# Reading a nanobody interface on a Pyramidobacter BIG2 domain-containing protein

The starting design is a 112-residue nanobody, modelled with its CDR2 and CDR3 against strands and neighbouring loops of a BIG2 domain-containing protein from Pyramidobacter. All structures here are computed, and each reported effect reflects a model's assessment of the interface, not a measurement.

Target: MVNLEITREGYEGIPAMAETLTEDDLRQVARGHDVQLIPHLVAAVKKAQEGIVVTGVTVTDENGNTVSGTLTLKVGDEVTLTGKHEPAESTAATGWTNSGPTYAAMMVNPDDTRVITVKALAAGSTNLACTSGAGSATIAVTVQ

Starting design: EVQLVESGGGLVQAGGSLRLSCVASGITISVNSIAWYRQPPGNERDWVATIWDTSTYYADSVKGRFTVSRDNAKNTLYLQMNSLEPEDTATYYCWDQNHNIWGQGTLVTVSS

Modelled complex:
């Protein structure tokens, strides 16, 4: 089920046919009954997706568990973290930064910049920050 | 202050070889992740190779032809490029992912 709000302000140049769409027209398209409306809906969905604003970032470990706030490692430990922007439909780029590489270093996965491998190097602390658009998450890594 | 300086670019004929250097200062490269990227004329910057701890990683387009290595005593990263093709023409950059520092780049031109 597509849960999408389509407005005239949300799509520049909406055809005159789109100006007359009713709730019943949308129900008929969802049931596959009115194929003439499909191109207008596709265009409106694409336009809406281009404007999707990132509201937050969550970080997960290798098992899909949420990592928030702090992460404690021992020297020599290696972990993989993934940052995911919210909502997932956004096309915003995702990146990572490291405030204290002396204590733990990261390698960004060249095929997926959401993913980093972290190696604990020396006792101390650093912040790893994941950003996407205006959303961000920071993980404080303490190395023992 | 952290700096990366690339050198070794130039004009080379197809099938030839070239070795690029990336000299680091203000960091110790042996414990860091440093990558080579390249930007072909009129195109986006593409990943080439990464060295991480004792492991090396390569883009499919350069596997078997390029080798990344380092000399810890000189704090220098190398990119050995063999069997060069005209499609390898680009400005080559090194990038320190942990400090988010890029070098100035060194131009490689491969003629046919």
């Amino acid at each position: 089920m597509v849960n999408l709000e389509i407005t005239r302000e949300g799509y520049e140049g909406i055809p005159a046919m789109a100006e007359t769409l009713t709730e019943d027209d949308l129900r008929q398209v969802a049931r596959g009954h009115d194929v003439q409306l499909i191109p207008h809906l596709v265009a409106a969905v694409k336009k809406a997706q281009e404007g999707i604003v990132v509201t937050g970032v969550t970080v997960t470990d290798e098992n899909g568990n949420t990592v928030s706030g702090t992460l404690t490692l021992k020297v020599g430990d290696e972990v993989t973290l993934t940052g995911k922007h919210e909502p997932a439909e956004s096309t915003a780029a995702t990146g990572w930064t490291n405030s204290g590489p002396t204590y733990a270093a990261m390698m960004v996965n060249p095929d997926d910049t959401r993913v980093i491998t972290v190696k604990a190097l020396a006792a101390g602390s650093t912040n790893l920050a994941c950003t996407s658009g205006a959303g961000s998450a920071t993980i404080a890594v303490t190395v023992q | 202050e952290v700096q990366l300086v690339e050198s070794g670019g130039g004009l080379v004929q197809a099938g030839g070889s070239l070795r690029l250097s990336c000299v680091a200062s203000g960091i110790t490269i042996s414990v860091n992740s440093i990558a080579w990227y390249r930007q072909p004329p009129g195109n986006e910057r593409d990943w080439v190779a990464t060295i991480w701890d004792t492991s090396t990683y390569y883009a499919d387009s350069v596997k078997g032809r390029f080798t990344v290595s380092r000399d810890n005593a000189k704090n220098t990263l190398y990119l050995q490029m063999n069997s060069l093709e005209p499609e390898d023409t680009a400005t080559y950059y090194c990038w320190d992912q942990n400090h988010n520092i890029w070098g100035q780049g060194t131009l490689v031109t491969v003629s046919s």

Numbering is sequential along each chain, not by an antibody scheme. The binder's Ser33, Thr50, Trp52 and Tyr57 gather around target Met107, while its Asp53 forms a salt bridge with target Lys119 and its framework Trp47 rests on target Pro110. In CDR3, Gln97, Asn98 and His99 meet the target between Asn98 and Val108; both chains happen to have an Asn98.

Changes are always in the binder, and each mutant is built on and compared with the working design, the best one so far.

## CDR3 and the residues around target Met107

The short version for Asn98→Tyr: likely much worse binding. In CDR3, the binder's Asn98 hydrogen-bonds to target Asn98 and the Met106 backbone, and fits against Pro101, Ala105 and Met106. The mutant has no reliable placement, so its contacts are unknown, but a bulky ring plausibly cannot fit where the small amide does.

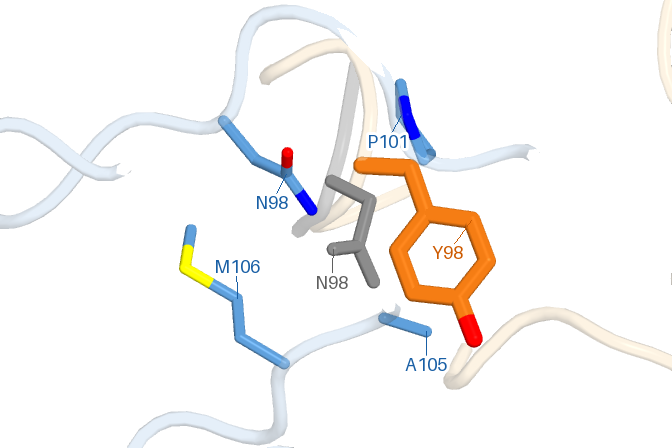
Asn98→Tyr laid onto the earlier pose near target Asn98, Pro101, Ala105 and Met106, with the old side chain gray, the new one orange and target residues blue. In every panel, a dashed line is a polar contact in that particular model; the text goes by what most predictions agree on, which may be fewer bonds.

With Ser33→Gln, the binder is predicted to bind far more weakly than the working design. This CDR1 serine sits against target Met107. Glutamine is also polar but considerably longer, and the model's failure to settle on a pose suggests there is little spare room.

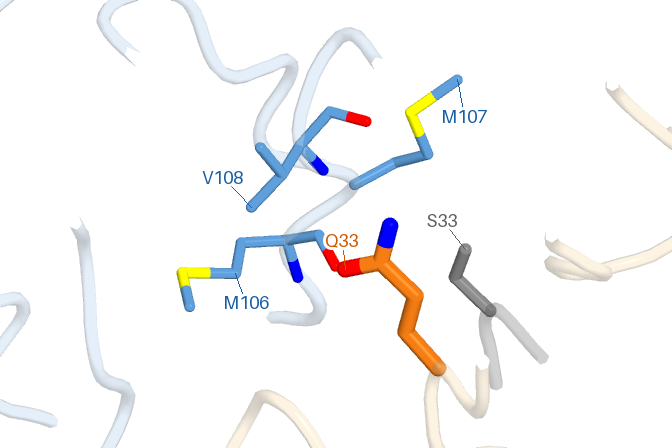
Ser33→Gln beside target Met106, Met107 and Val108.

What Gln97→Leu does to predicted binding is reduce it sharply. The CDR3 glutamine lies against target Val108 and hydrogen-bonds to its backbone. Leucine might suit a valine neighbour, but its side chain cannot hydrogen-bond, which may be why no convincing complex emerges.

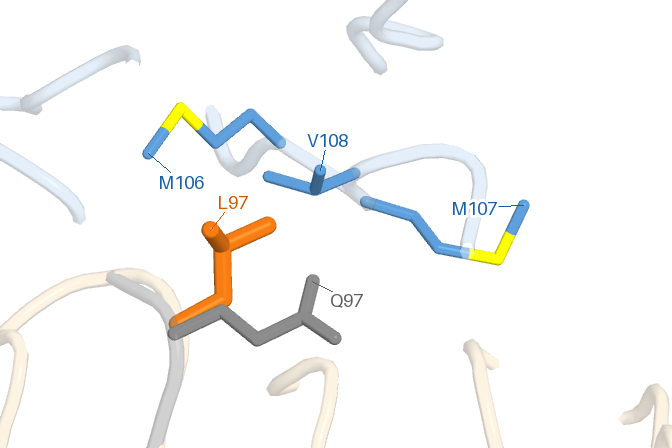
Gln97→Leu laid onto the earlier pose near target Met106, Met107 and Val108.

Ser33→Arg, Thr50→Leu and Tyr57→Glu together likely give a far poorer binder. All three original residues touch target Met107, and the mutant cannot be placed with confidence. Two charges beside a greasy methionine look unfavorable, though the combination cannot assign blame.

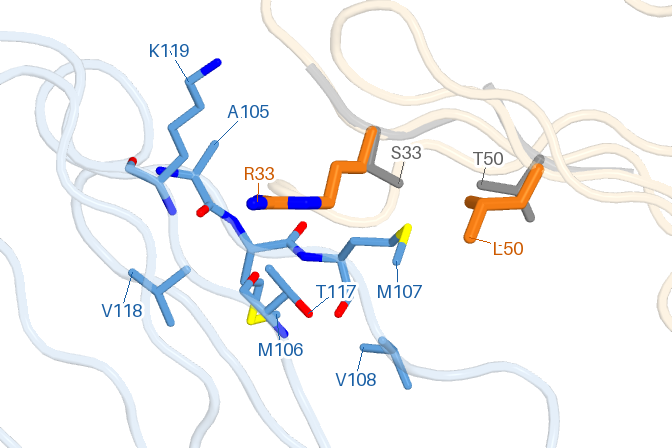
Ser33→Arg and Thr50→Leu laid onto the earlier pose near target Ala105 to Val108 and Thr117 to Lys119.

The Asn98→Leu mutant's affinity is estimated to be far lower than the working design's, again without a dependable pose. Leucine is much closer to asparagine in size than tyrosine is, so bulk alone seems insufficient as an explanation. Both replacements remove the amide from beside target Asn98 and the Met106 backbone.

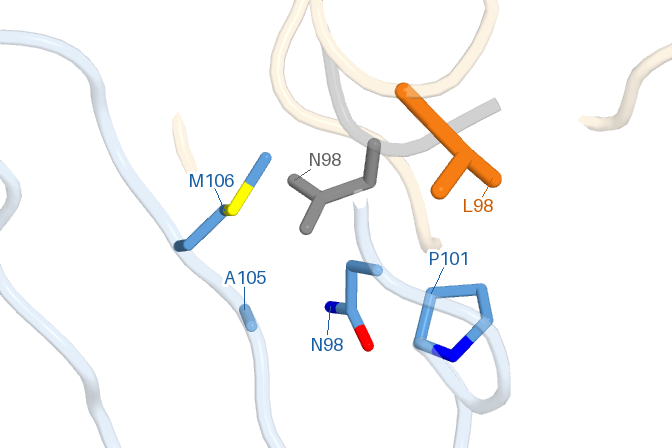
Asn98→Leu among target Asn98, Pro101, Ala105 and Met106.

Thr50→Leu on its own leaves the predicted grip about as it was. This CDR2 position keeps its contact with target Met107, and leucine also reaches Pro110, for no evident gain. Since it is tolerated alone, suspicion in the earlier triple mutant shifts toward Arg33, Glu57 or the combination.

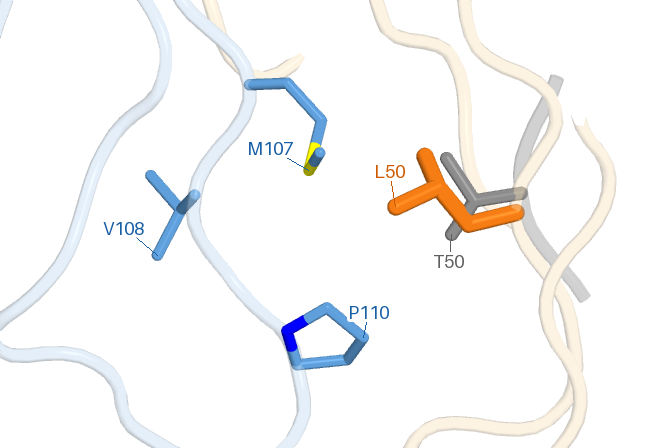
Thr50→Leu beside target Met107, Val108 and Pro110.

For Ser33→Lys, Asp53→Tyr and Gln97→Asn, the short version is likely much worse binding. The mutant has no trustworthy pose, and each change is suspect. Lysine puts a long, charged side chain by target Met107, tyrosine gives up the salt bridge to Lys119, and asparagine may be too short to reach the Val108 backbone.

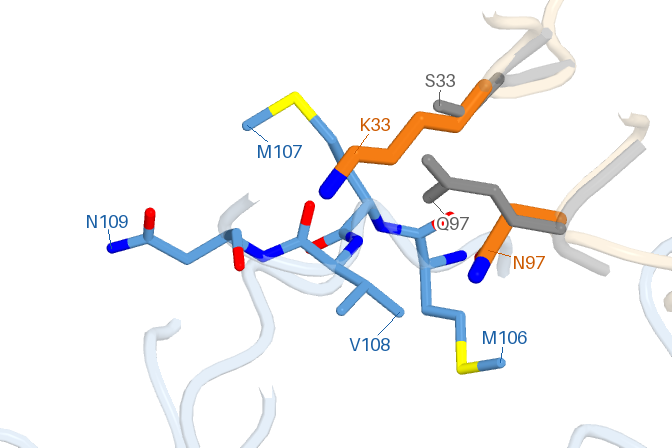
Gln97→Asn and Ser33→Lys laid onto the earlier pose along target Met106 to Asn109.

With Asn98→Ile, binding is expected to be far weaker, and the model again finds no clear way to dock the binder. Like leucine, isoleucine offers no side-chain hydrogen bond to target Asn98. Taken together, the replacements suggest that this site wants a compact polar group, despite the nearby proline and alanine.

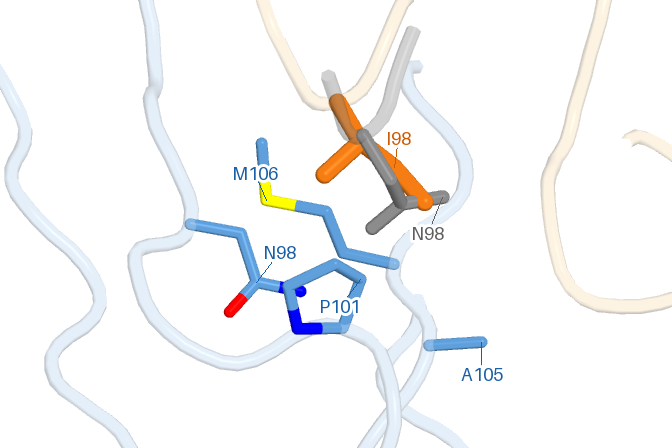
Asn98→Ile among target Asn98, Pro101, Ala105 and Met106.

## CDR2 and its neighbouring loops

What Trp52→Phe does to predicted binding is improve it greatly. The smaller CDR2 ring covers the same target residues: Ala105, Met106, Met107, Thr117 and Lys119. The differences appear elsewhere. Binder Trp95 now touches target Val108, and binder Asn98 settles against target Asn98, adding a backbone-to-backbone hydrogen bond. Meanwhile, binder Ser33 loses touch with target Met107, and binder Asn98 with target Ala105.

In this background, the smaller ring may let CDR3 seat better. This mutant becomes the working design.

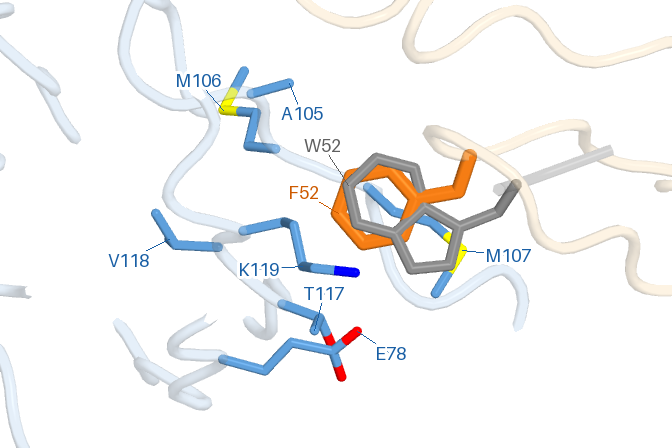
Trp52→Phe against target Ala105, Met106, Met107, Thr117 and Lys119.

Thr56→Ile is likely on par with the working design. Neither side chain at this CDR2 position makes lasting contact with the target, so the extra hydrophobic surface presumably has nothing to cover. Thr56 stays.

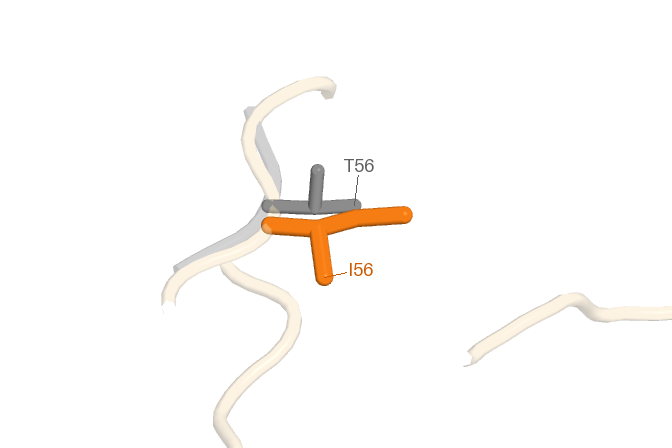
Thr56→Ile, with no target residue close enough to draw.

With Thr28→Asp, Tyr57→Leu and Asn98→Asp, affinity is estimated to be higher than the working design's. Position 28 in CDR1 has no consistent target contact before or after, and Leu57 takes over the tyrosine's contact with target Met107. Asp98 keeps the hydrogen bonds to target Asn98 and the packing against that residue and Pro101, but loses the bond to the Met106 backbone.

Aspartate preserves asparagine's shape and polarity, which fits the earlier reading of this site. Still, the contacts do not explain the gain, and no single change can be credited. All three carry forward.

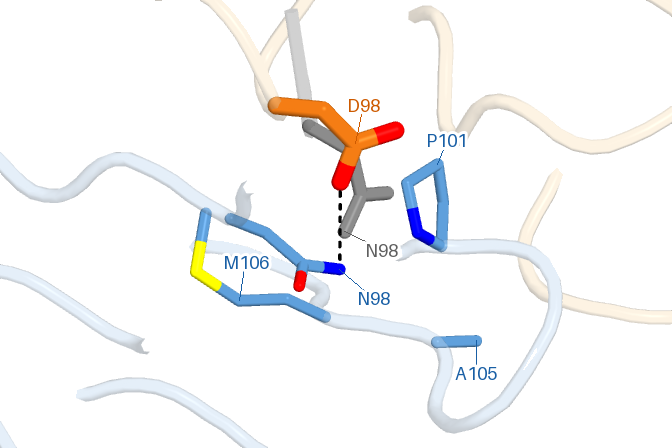
Asn98→Asp among target Asn98, Pro101, Ala105 and Met106.

## The target's Pro101 loop and Met107 strand

Changing Asn32→Asp tightens the predicted grip. Either residue only grazes target Pro101, but the neighbouring binder Val31 now rests on that proline. A small shift in CDR1 that brings two nonpolar side chains together could account for the gain. Asp32 joins the working design.

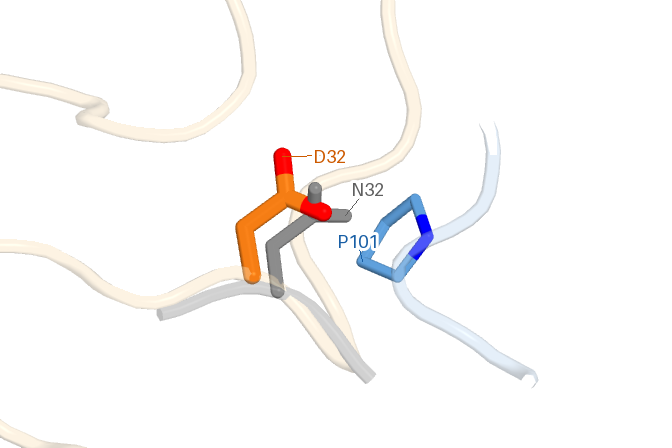
Asn32→Asp near target Pro101.

The short version for Thr50→Ser, Phe52→Ile and Asp53→Asn: likely much worse binding, with no credible pose. Serine offers target Met107 less surface, and isoleucine replaces the flat ring spanning from Ala105 to Lys119. Asparagine removes the charge of Asp53, which by now lies against target Lys119 and Leu121 as well as forming its salt bridge. Any of these could contribute.

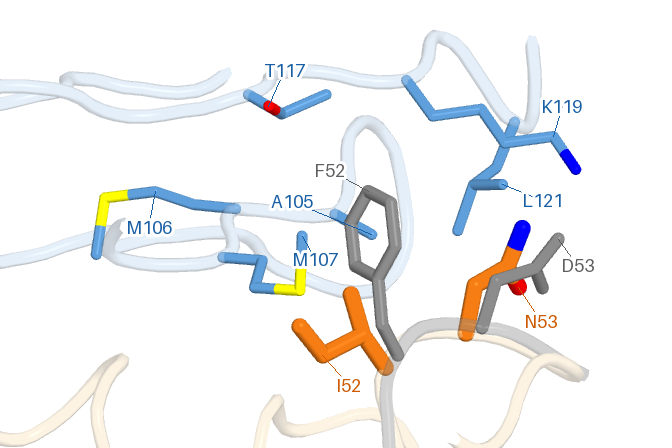
Phe52→Ile and Asp53→Asn laid onto the earlier pose near target Ala105 to Met107, Thr117, Lys119 and Leu121.

With Val31→Pro, the binder is predicted to bind about as strongly as the working design. Proline keeps the contact with target Pro101 and adds one with Thr102. Either small nonpolar residue seems adequate at this edge, and Val31 is retained.

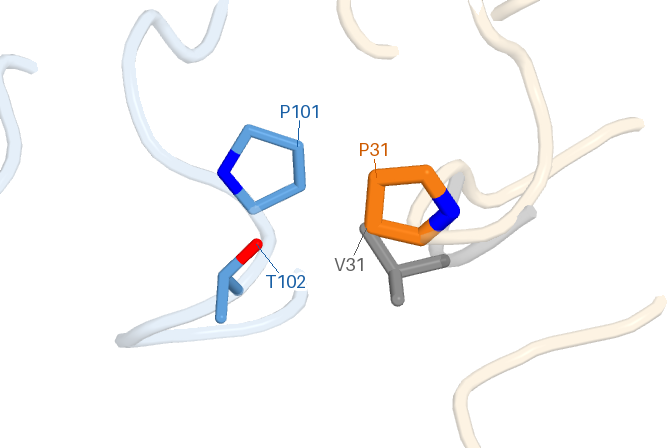
Val31→Pro beside target Pro101 and Thr102.

What Val31→Thr, Ser33→Ile and Leu57→Phe do to predicted binding is reduce it severely, leaving the pose uncertain. Threonine brings a hydroxyl to target Pro101, and phenylalanine returns a ring to Met107. Isoleucine replaces a serine that, in the working design, hydrogen-bonds to the target's Met106 backbone. Position 33 is a reasonable suspect, since every mutant enlarging it fares badly, though only glutamine is tested alone.

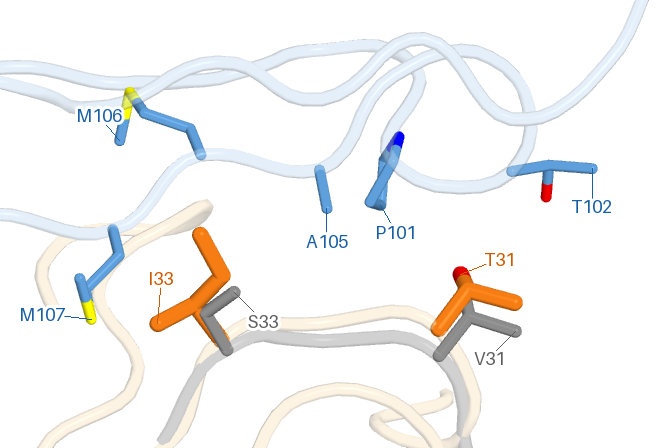
Ser33→Ile and Val31→Thr laid onto the earlier pose near target Pro101, Thr102 and Ala105 to Met107.

The reversal Phe52→Trp is likely on par with the working design. Tryptophan covers the same target patch of Ala105, Met106, Met107, Thr117 and Lys119. Phenylalanine's earlier advantage therefore seems to depend on background, and the intervening changes may stabilize the pose with either ring. Phe52 stays.

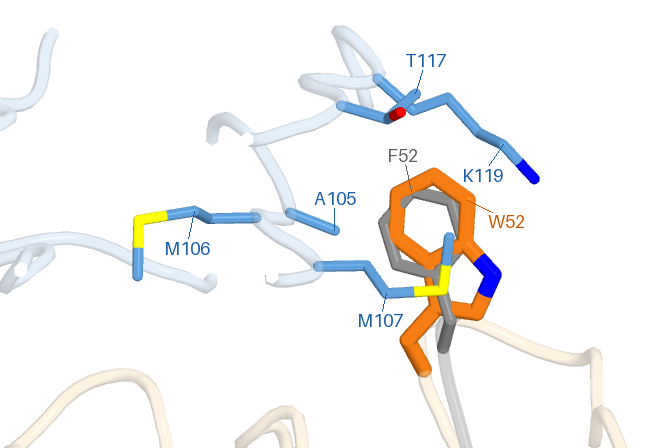
Phe52→Trp against target Ala105, Met106, Met107, Thr117 and Lys119.

## The whole interface

The best design carries Thr28→Asp, Asn32→Asp, Trp52→Phe, Tyr57→Leu and Asn98→Asp. Its interface is modelled with confidence, and it is predicted to bind far better than the start.

Final design: EVQLVESGGGLVQAGGSLRLSCVASGIDISVDSIAWYRQPPGNERDWVATIFDTSTLYADSVKGRFTVSRDNAKNTLYLQMNSLEPEDTATYYCWDQDHNIWGQGTLVTVSS

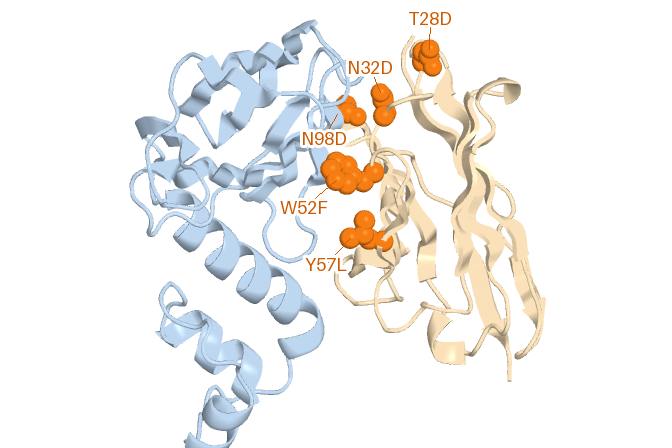
The final complex, with the target pale blue, the binder pale orange and side chains that differ from the start as orange spheres.

The predictions favor a binder that covers target Met107 with uncharged side chains and satisfies the backbone on either side of it. That means an aromatic ring at binder position 52, with Thr or Leu at 50 and Leu or Tyr at 57. A small serine at 33 bonds to the target's Met106 backbone, and Gln97 bonds to that of Val108. Binder Trp95 and Trp47 add packing on target Val108 and Pro110.

Around that centre, the predictions favor a compact polar residue, Asp or Asn, at binder position 98 to pair with target Asn98, and Val or Pro at 31 against target Pro101. Asp32 is preferred over Asn, apparently for an indirect reason. Asp53 is worth keeping opposite target Lys119, though it is never changed alone.

They argue against a larger residue at 33, leucine at 97, and aliphatic or aromatic replacements at 98. Extra hydrophobic surface at 50 or 56 brings no predicted benefit, whereas the most damaging single changes crowd or remove a polar side chain at the interface.